Editing a minibinder against the nicotinate dehydrogenase small FeS subunit

The target is the small FeS subunit of nicotinate dehydrogenase.

Target sequence: MILHFILNGEEKTMEVPGEKRLLDFIREDLHLTGTKEGCGEGECGACTVILNGQAIHSCLTVAGQLEGSELLTIEGLEKNGEMDAIQKAFIKKSAIQCGFCTSGMVMSAKALLLHNPTPTQEEIKRAIAGNICRCSGYREIKDAIQEAAESGMGGAT

Starting binder sequence: GYSEEVERRMYENNKRFYAGFEDPEEALKFYIRITRRRIKEKPKNREFYEAKLRVLERILREVRAQ

In silico complex, binder last:
Amino acid sequence: MILHFILNGEEKTMEVPGEKRLLDFIREDLHLTGTKEGCGEGECGACTVILNGQAIHSCLTVAGQLEGSELLTIEGLEKNGEMDAIQKAFIKKSAIQCGFCTSGMVMSAKALLLHNPTPTQEEIKRAIAGNICRCSGYREIKDAIQEAAESGMGGAT
Amino acid sequence: GYSEEVERRMYENNKRFYAGFEDPEEALKFYIRITRRRIKEKPKNREFYEAKLRVLERILREVRAQ
């Protein structure tokens, strides 16, 4: 099928099998490898992207869902050579140890702050509950999300 | 703008997307606000976002009528 969608702020028209996994389309056809496959079953969150402002598991989503939609991946968070406030906060709070799980955590955090720019600690915990990271401490991740929220720029798109 | 066929496919896909929410009205209202902001801030994509806004507002009216 022919898909018409926004990818990281840029309009795209592409032909793809509508039943192809969104994760595979992102990595194989769009060549955006920052989105990772962990479990492939929606349990670890490594594949998290933002579709129409919502955090979703790209390993459980079909590419056909892109029709008339906006897709934001980790590569799309940097604008004009400047990292997103969430990425900056993750670095500042030492929440990045390896890159494998961090992209999914950052995307879950971004989706939260788009919807709720002043989240409580409980809301932060819930937003990342679907993301497993063995490399970083969850305290550092939560602190980073809180700092990005307090900056007032965490929900910027 | 967008052809009637492209906008119709956009409507059908977005309708299915929002049907999966426990509170579709809240999700639609949120993204309508985002889409209106995009129209103002992203002029190179304005035709896409104007079509999307028409689609989302139609779906919101249908959800409210149920």
């Amino acid at each position: 099928m022919i898909l018409h969608f926004i990818l990281n702020g840029e309009e795209k028209t592409m032909e793809v099998p509508g039943e192809k996994r969104l994760l595979d389309f992102i990595r194989e056809d769009l060549h955006l490898t920052g989105t990772k496959e962990g479990c492939g079953e929606g349990e670890c969150g490594a594949c998290t992207v933002i579709l129409n402002g919502q955090a979703i598991h790209s390993c459980l989503t079909v590419a056909g869902q892109l029709e008339g939609s906006e897709l934001l991946t980790i590569e799309g968070l940097e604008k004009n050579g400047e990292m997103d406030a969430i990425q900056k906060a993750f670095i500042k709070k030492s929440a990045i140890q390896c890159g494998f799980c961090t992209s999914g955590m950052v995307m879950s955090a971004k989706a939260l702050l788009l919807h709720n720019p002043t989240p409580t600690q409980e809301e932060i915990k819930r937003a990342i509950a679907g993301n497993i990271c063995r490399c970083s401490g969850y305290r550092e991740i939560k602190d980073a999300i809180q700092e990005a929220a307090e900056s007032g720029m965490g929900g910027a798109t | 703008g967008y052809s009637e066929e492209v906008e119709r496919r956009m409507y059908e896909n977005n309708k299915r997307f929002y049907a999966g929410f426990e509170d579709p009205e809240e999700a639609l209202k949120f993204y309508i606000r985002i889409t209106r902001r995009r129209i103002k801030e992203k002029p190179k994509n304005r035709e896409f976002y104007e079509a999307k806004l028409r689609v989302l507002e139609r779906i919101l009216r249908e959800v409210r009528a149920q």

All structures and binding effects described here come from computation, not from measurement.

The first design applies p.Asn13Ala/p.Lys42Arg to the starting binder, our initial template. Binder Asn13, in helix 1, lies against target Gln65 and Glu67 and hydrogen-bonds to their backbone, while loop residue Lys42 sits near the like-charged target Lys79. When binding is evaluated, the pair is predicted to help greatly. Ala13 still touches Glu67 and has a backbone hydrogen bond to Gln65, Arg42 forms a salt bridge with target Glu70, and binder Phe17 now reaches Gln65. A closer fit of helix 1, better charge pairing or both may be responsible. This design becomes the template.

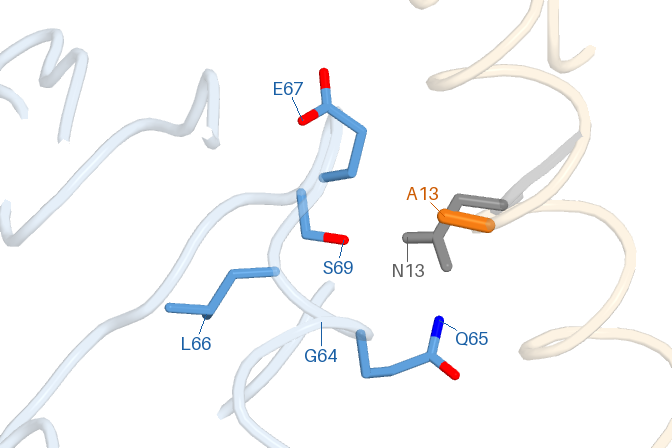
The p.Asn13Ala edit near target Gln65 and Glu67, with the old side chain in gray, the new one in orange and target residues in blue. Dashes in these pictures mark polar contacts in a single prediction; only those that persist from model to model count as bonds in the text.

Next comes p.Val6Tyr/p.Tyr31Ser. Binder Val6 touches target His4, and Tyr31, in helix 2, rests on target Asn52 and Gly53 and hydrogen-bonds to Glu70. All told, the variant is predicted to bind more weakly, and it is dropped. Tyr6 gains hydrogen bonds to the backbone of target His4 and Gly68, Ser31 only grazes Asn52, and binder Asn45, Phe48 and Tyr49 lose contacts around target Phe5, Ile6 and Gly9. The bulkier residue 6 may nudge the binder out of place.

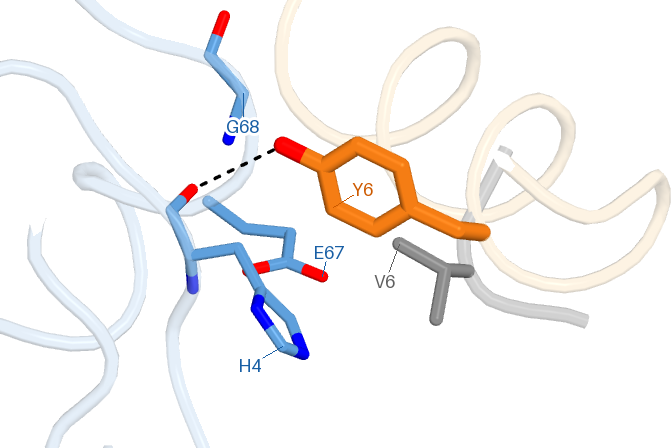
The p.Val6Tyr edit beside target His4, Glu67 and Gly68.

In p.Arg16Asp/p.Arg37Glu, two binder charges are reversed. Arg16 only brushes target Gln65, and Arg37 has no lasting contact. Against the template, the variant loses heavily on predicted affinity. No reliable bound structure emerges, and the old contacts do not explain why. One possibility is that so large a shift toward negative charge suits this glutamate-rich site poorly.

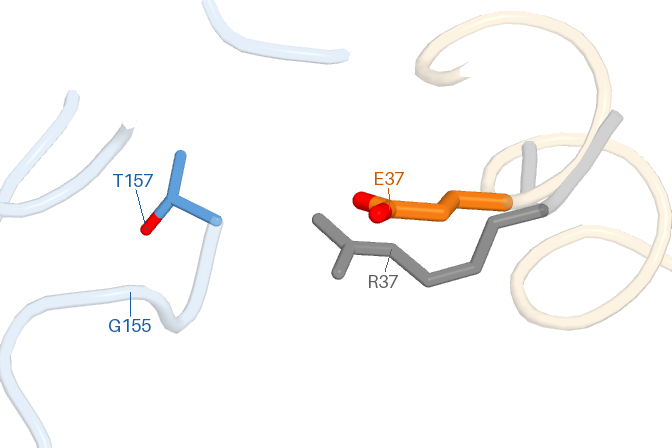
The p.Arg37Glu edit, overlaid on the template's pose, near target Gly155 and Thr157.

Now consider p.Tyr18Phe/p.Phe48Ile. Binder Tyr18 scarcely meets target Asn52, whereas Phe48, in helix 3, nestles among target Phe5, Ile6, Gly68 and Ser69. In the prediction, this mutant looks like a long step backward. Its position on the target is uncertain. Branched isoleucine probably cannot fill the space of the flat ring, although the lost hydroxyl at position 18 could also matter.

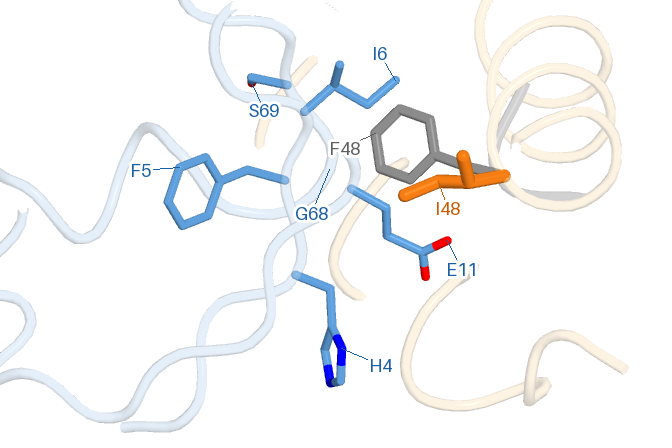
The p.Phe48Ile edit among target Phe5, Ile6, Gly68 and Ser69.

The design p.Ala13Glu/p.Tyr31Phe changes the binder alanine next to target Gln65 and Glu67 and removes the hydroxyl that Tyr31 offers target Glu70. On evaluation, the edits are predicted to hurt binding severely. The complex cannot be modelled with confidence. A likely cause is that Glu13 brings bulk and negative charge up against Glu67, though its effect is not isolated.

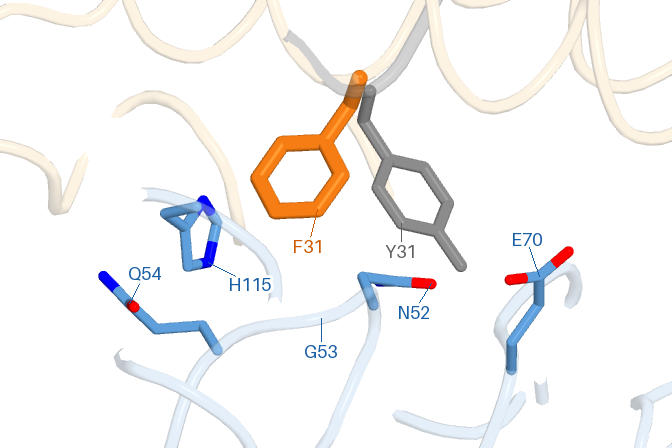
The p.Tyr31Phe edit near target Asn52, Gly53 and Glu70.

Both edits in p.Arg42Met/p.Asn45Arg fall in one binder loop. Arg42 pairs with target Glu70, while Asn45 touches target Ile6 and hydrogen-bonds to the backbone of Gly9. Overall, the variant is expected to bind far more weakly. With no dependable pose to inspect, we can only suspect the lost charge pair or a poor fit for the long arginine at position 45.

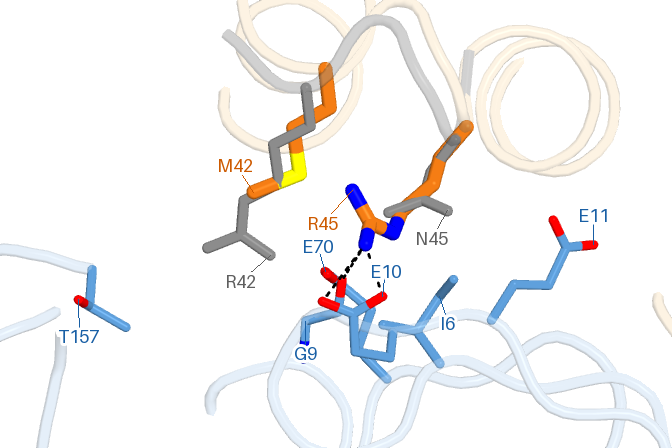
The p.Arg42Met/p.Asn45Arg edits with target Ile6, Gly9, Glu10 and Glu70.

With p.Val6Ile/p.Ala13Phe, two helix 1 residues grow: Val6, which meets target His4, and Ala13, which meets target Gln65 and Glu67. Compared with the template, the variant loses by a wide margin on computed affinity. It finds no convincing placement. Isoleucine is the milder change, so crowding by a ring at position 13 is the more plausible cause.

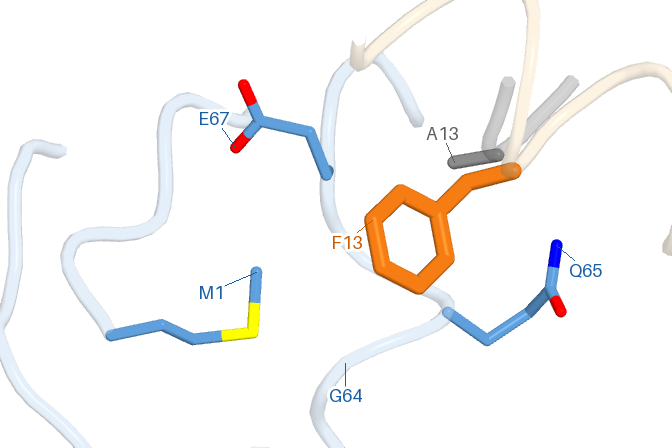
The p.Ala13Phe edit near target Met1, Gly64, Gln65 and Glu67.

The single edit p.Phe21Leu alters a binder loop residue that leans on target Gln54. This mutant looks like an improvement in predicted binding. Leu21 keeps the Gln54 contact, and binder Arg38 now presses against target Glu70. The smaller side chain may let the binder settle more comfortably, though the contacts change too little to say. The edit joins the template.

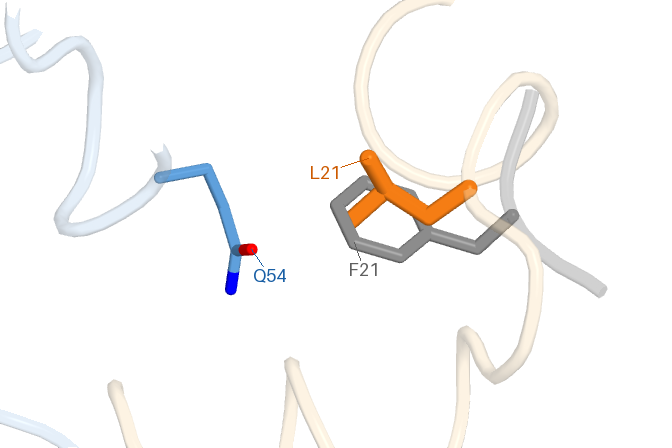
The p.Phe21Leu edit beside target Gln54.

Next, p.Tyr31Met replaces the binder ring that covers target Asn52 and Gly53 and hydrogen-bonds to Glu70. Computed binding is neither clearly helped nor hurt, so the template keeps tyrosine. Met31 touches only Asn52, and packing is lost between binder Arg38 and Glu70 and between binder Phe48 and target Ser69. The ring and its hydrogen bond therefore seem dispensable.

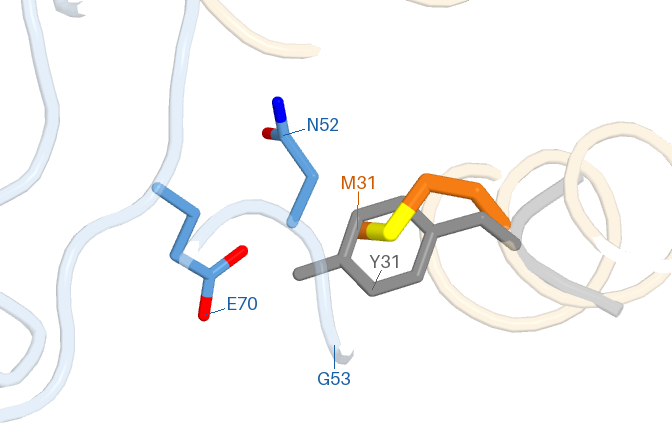
The p.Tyr31Met edit with target Asn52, Gly53 and Glu70.

The design p.Tyr31Trp/p.Glu47Arg enlarges that same ring and reverses the charge of binder Glu47, a helix 3 residue with no stable target partner. All told, the variant is predicted to bind more strongly. Trp31 retains the tyrosine's contacts and also lies against target Glu70, while Arg47 forms a salt bridge with target Glu11. Binder Tyr2, Met10 and Phe48 gain packing, Phe30 and Arg38 lose some, and Arg42 gives up its bridge to Glu70. Either the new charge pair or the broader ring could explain the gain, and both edits enter the template.

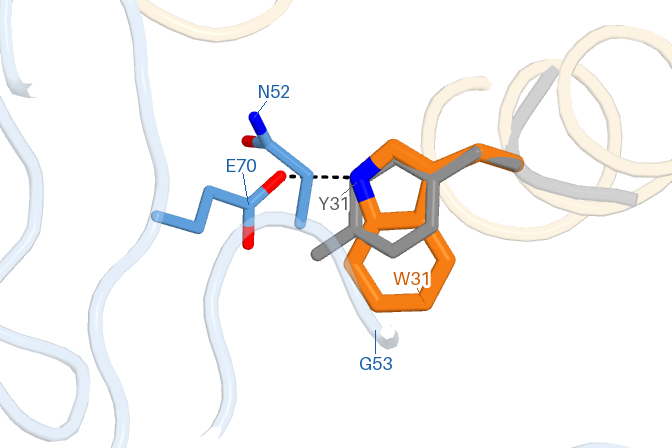
The p.Tyr31Trp edit with target Asn52, Gly53 and Glu70.

In p.Ala13Asp/p.Phe48Tyr, the binder alanine beside target Glu67 becomes acidic, and the ring lying on target Phe5, Ile6 and Gly68 through Glu70 gains a hydroxyl. Against the template, the variant loses badly on predicted affinity. No trustworthy pose results. Asp13 may repel Glu67, the hydroxyl may lack room, or both.

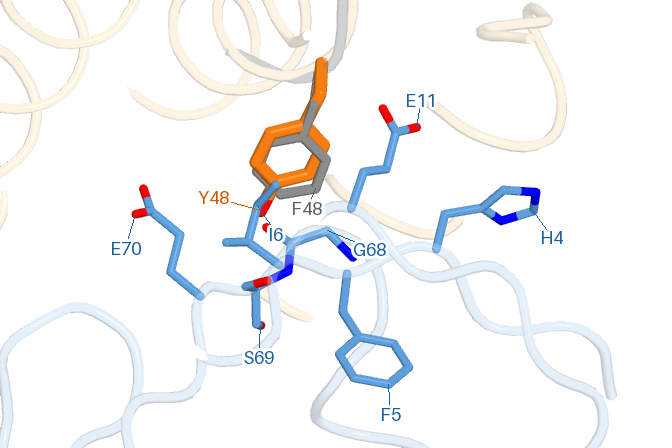
The p.Phe48Tyr edit, overlaid on the template's pose, among target Phe5, Ile6, Gly68, Ser69 and Glu70.

Now take p.Asn14Gln/p.Asn45Arg. Binder Asn14 hydrogen-bonds to the backbone of target Gly68, and Asn45 to that of Gly9 while touching Ile6. As modelled, the mutant looks like a step backward, and it is set aside. Yet Gln14 adds hydrogen bonds to target Asn52, Glu67 and Ser69, and Arg45 leaves Ile6 to form a salt bridge with target Glu10. These contacts do not account for the loss, but holding longer, flexible side chains in place may cost more than it returns.

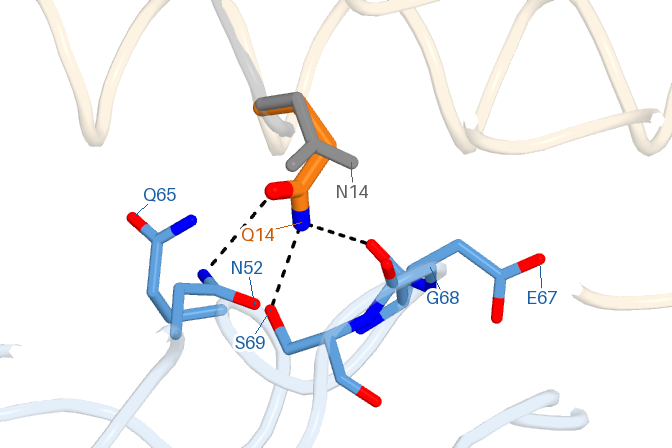
The p.Asn14Gln edit near target Asn52, Glu67, Gly68 and Ser69.

The edit p.Phe17Asn replaces a helix 1 ring that rests on target Leu51, Asn52 and Gln54. Evaluated alone, it is predicted to hurt binding greatly. The binder no longer has a well-defined placement, which suggests that a small polar amide cannot stand in for hydrophobic cover over Leu51.

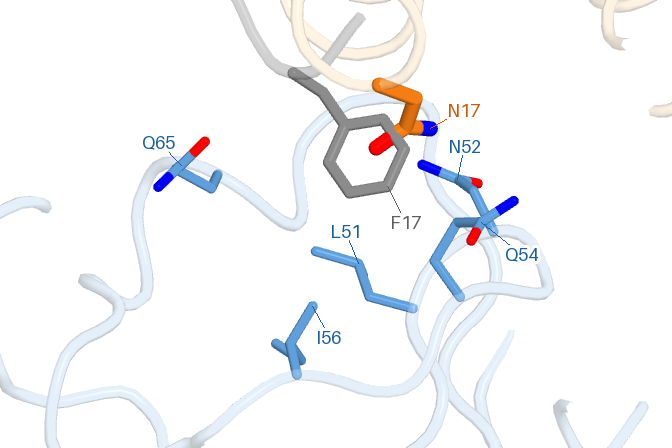
The p.Phe17Asn edit beside target Leu51, Asn52 and Gln54.

The design p.Tyr2Trp/p.Phe17Asn combines that edit with one at binder Tyr2, which touches target His4 and hydrogen-bonds to Glu11. Altogether, the variant is expected to bind much more weakly than the template. Its pose is again unresolved. Losing Phe17 is probably explanation enough, and Trp2 offers no rescue.

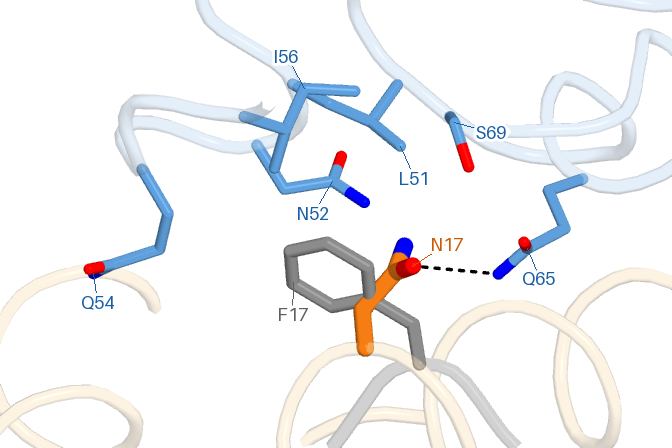
The p.Phe17Asn edit with target Leu51, Asn52, Gln54 and Ser69.

With p.Phe17Ala, the binder ring over target Leu51, Asn52 and Gln54 shrinks to a methyl group. Set against the template, the variant falls far behind on predicted affinity. It too lacks a credible bound structure. Since alanine is nonpolar and suits a helix, the missing bulk seems to be the problem it shares with asparagine.

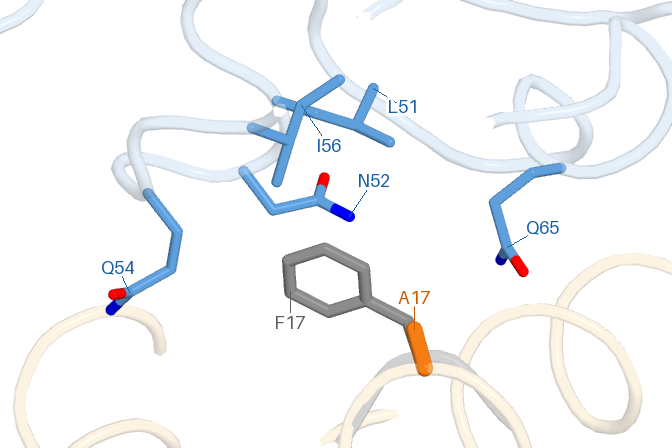
The p.Phe17Ala edit, overlaid on the template's pose, near target Leu51, Asn52 and Gln54.

Next is p.Arg16Ser/p.Trp31Asp. Binder Arg16 skims target Gln65, while Trp31 spans target Asn52, Gly53 and Glu70 and hydrogen-bonds to that glutamate. In predicted binding, the mutant looks like a wash, and the template stands. Ser16 still skims Gln65, and Asp31 hardly reaches Asn52. Other binder residues may compensate: Phe30 regains target Leu114, Arg42 regains Glu70, and Arg37 hydrogen-bonds to target Thr157.

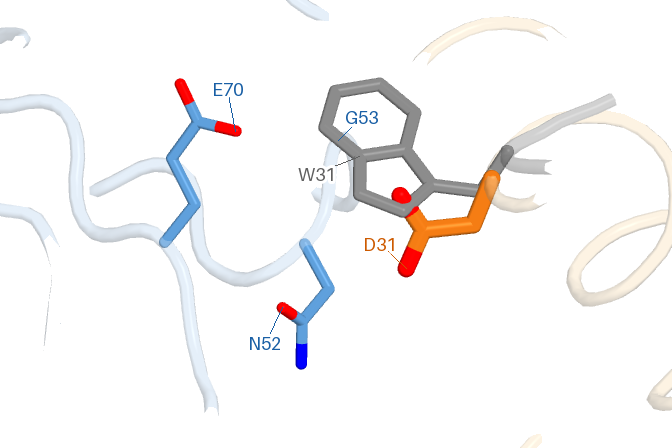
The p.Trp31Asp edit with target Asn52, Gly53 and Glu70.

The edit p.Arg9Lys changes a helix 1 arginine that lies along target Glu67 and hydrogen-bonds to the backbone of Ile2. On evaluation, it is predicted to neither help nor hurt appreciably, so arginine stays. Lys9 keeps the Glu67 contact without the hydrogen bond, and binder Lys52 gains contact with target Glu70. Either long, positive side chain appears to serve here.

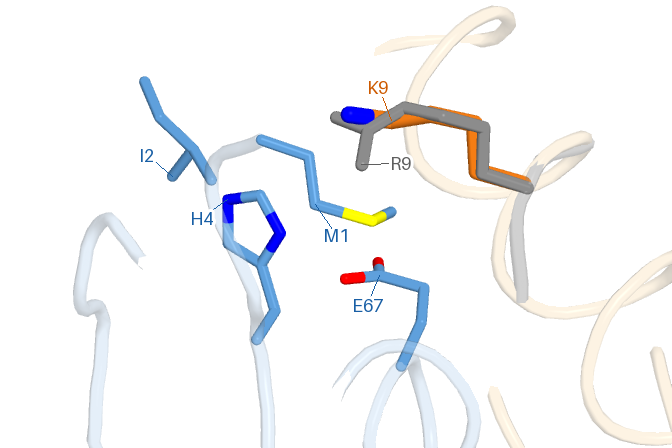
The p.Arg9Lys edit near target Met1, Ile2, His4 and Glu67.

The best design overall carries p.Asn13Ala/p.Phe21Leu/p.Tyr31Trp/p.Lys42Arg/p.Glu47Arg and is predicted to bind far better than the starting binder.

Final binder sequence: GYSEEVERRMYEANKRFYAGLEDPEEALKFWIRITRRRIKERPKNRRFYEAKLRVLERILREVRAQ

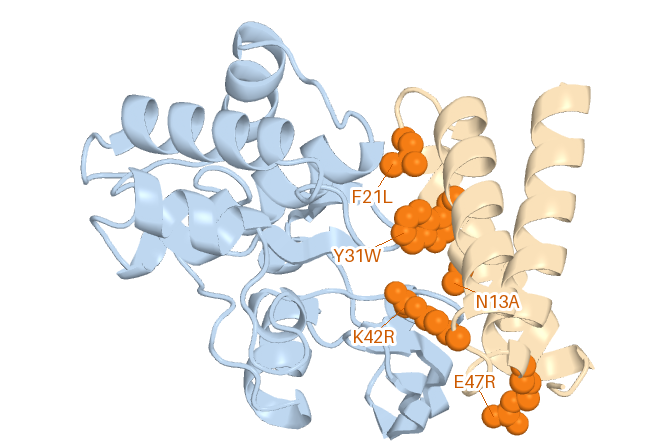
The whole final complex, with the target in pale blue, the binder in pale orange and side chains that differ from the start as orange spheres.

For this target, the predictions favor a binder anchored by Phe17 over target Leu51, Asn52 and Gln54. They also appear to favor Phe48 against target Phe5, Ile6 and Gly68, and a small, uncharged alanine at position 13 beside target Glu67, though that evidence comes from paired edits. Leucine is preferred to phenylalanine at binder position 21. Around these positions, the best design sets positive side chains against target glutamates: Arg9 at Glu67, Arg38 at Glu70 and Arg47 at Glu11. Binder position 31 is more tolerant than its contacts suggest.

The predictions argue against shrinking Phe17 and, less directly, against bulk or acid at position 13, isoleucine or tyrosine at 48, arginine at 45, and making positions 16 and 37 acidic together. Extra hydrogen bonds alone are no assurance of better predicted binding.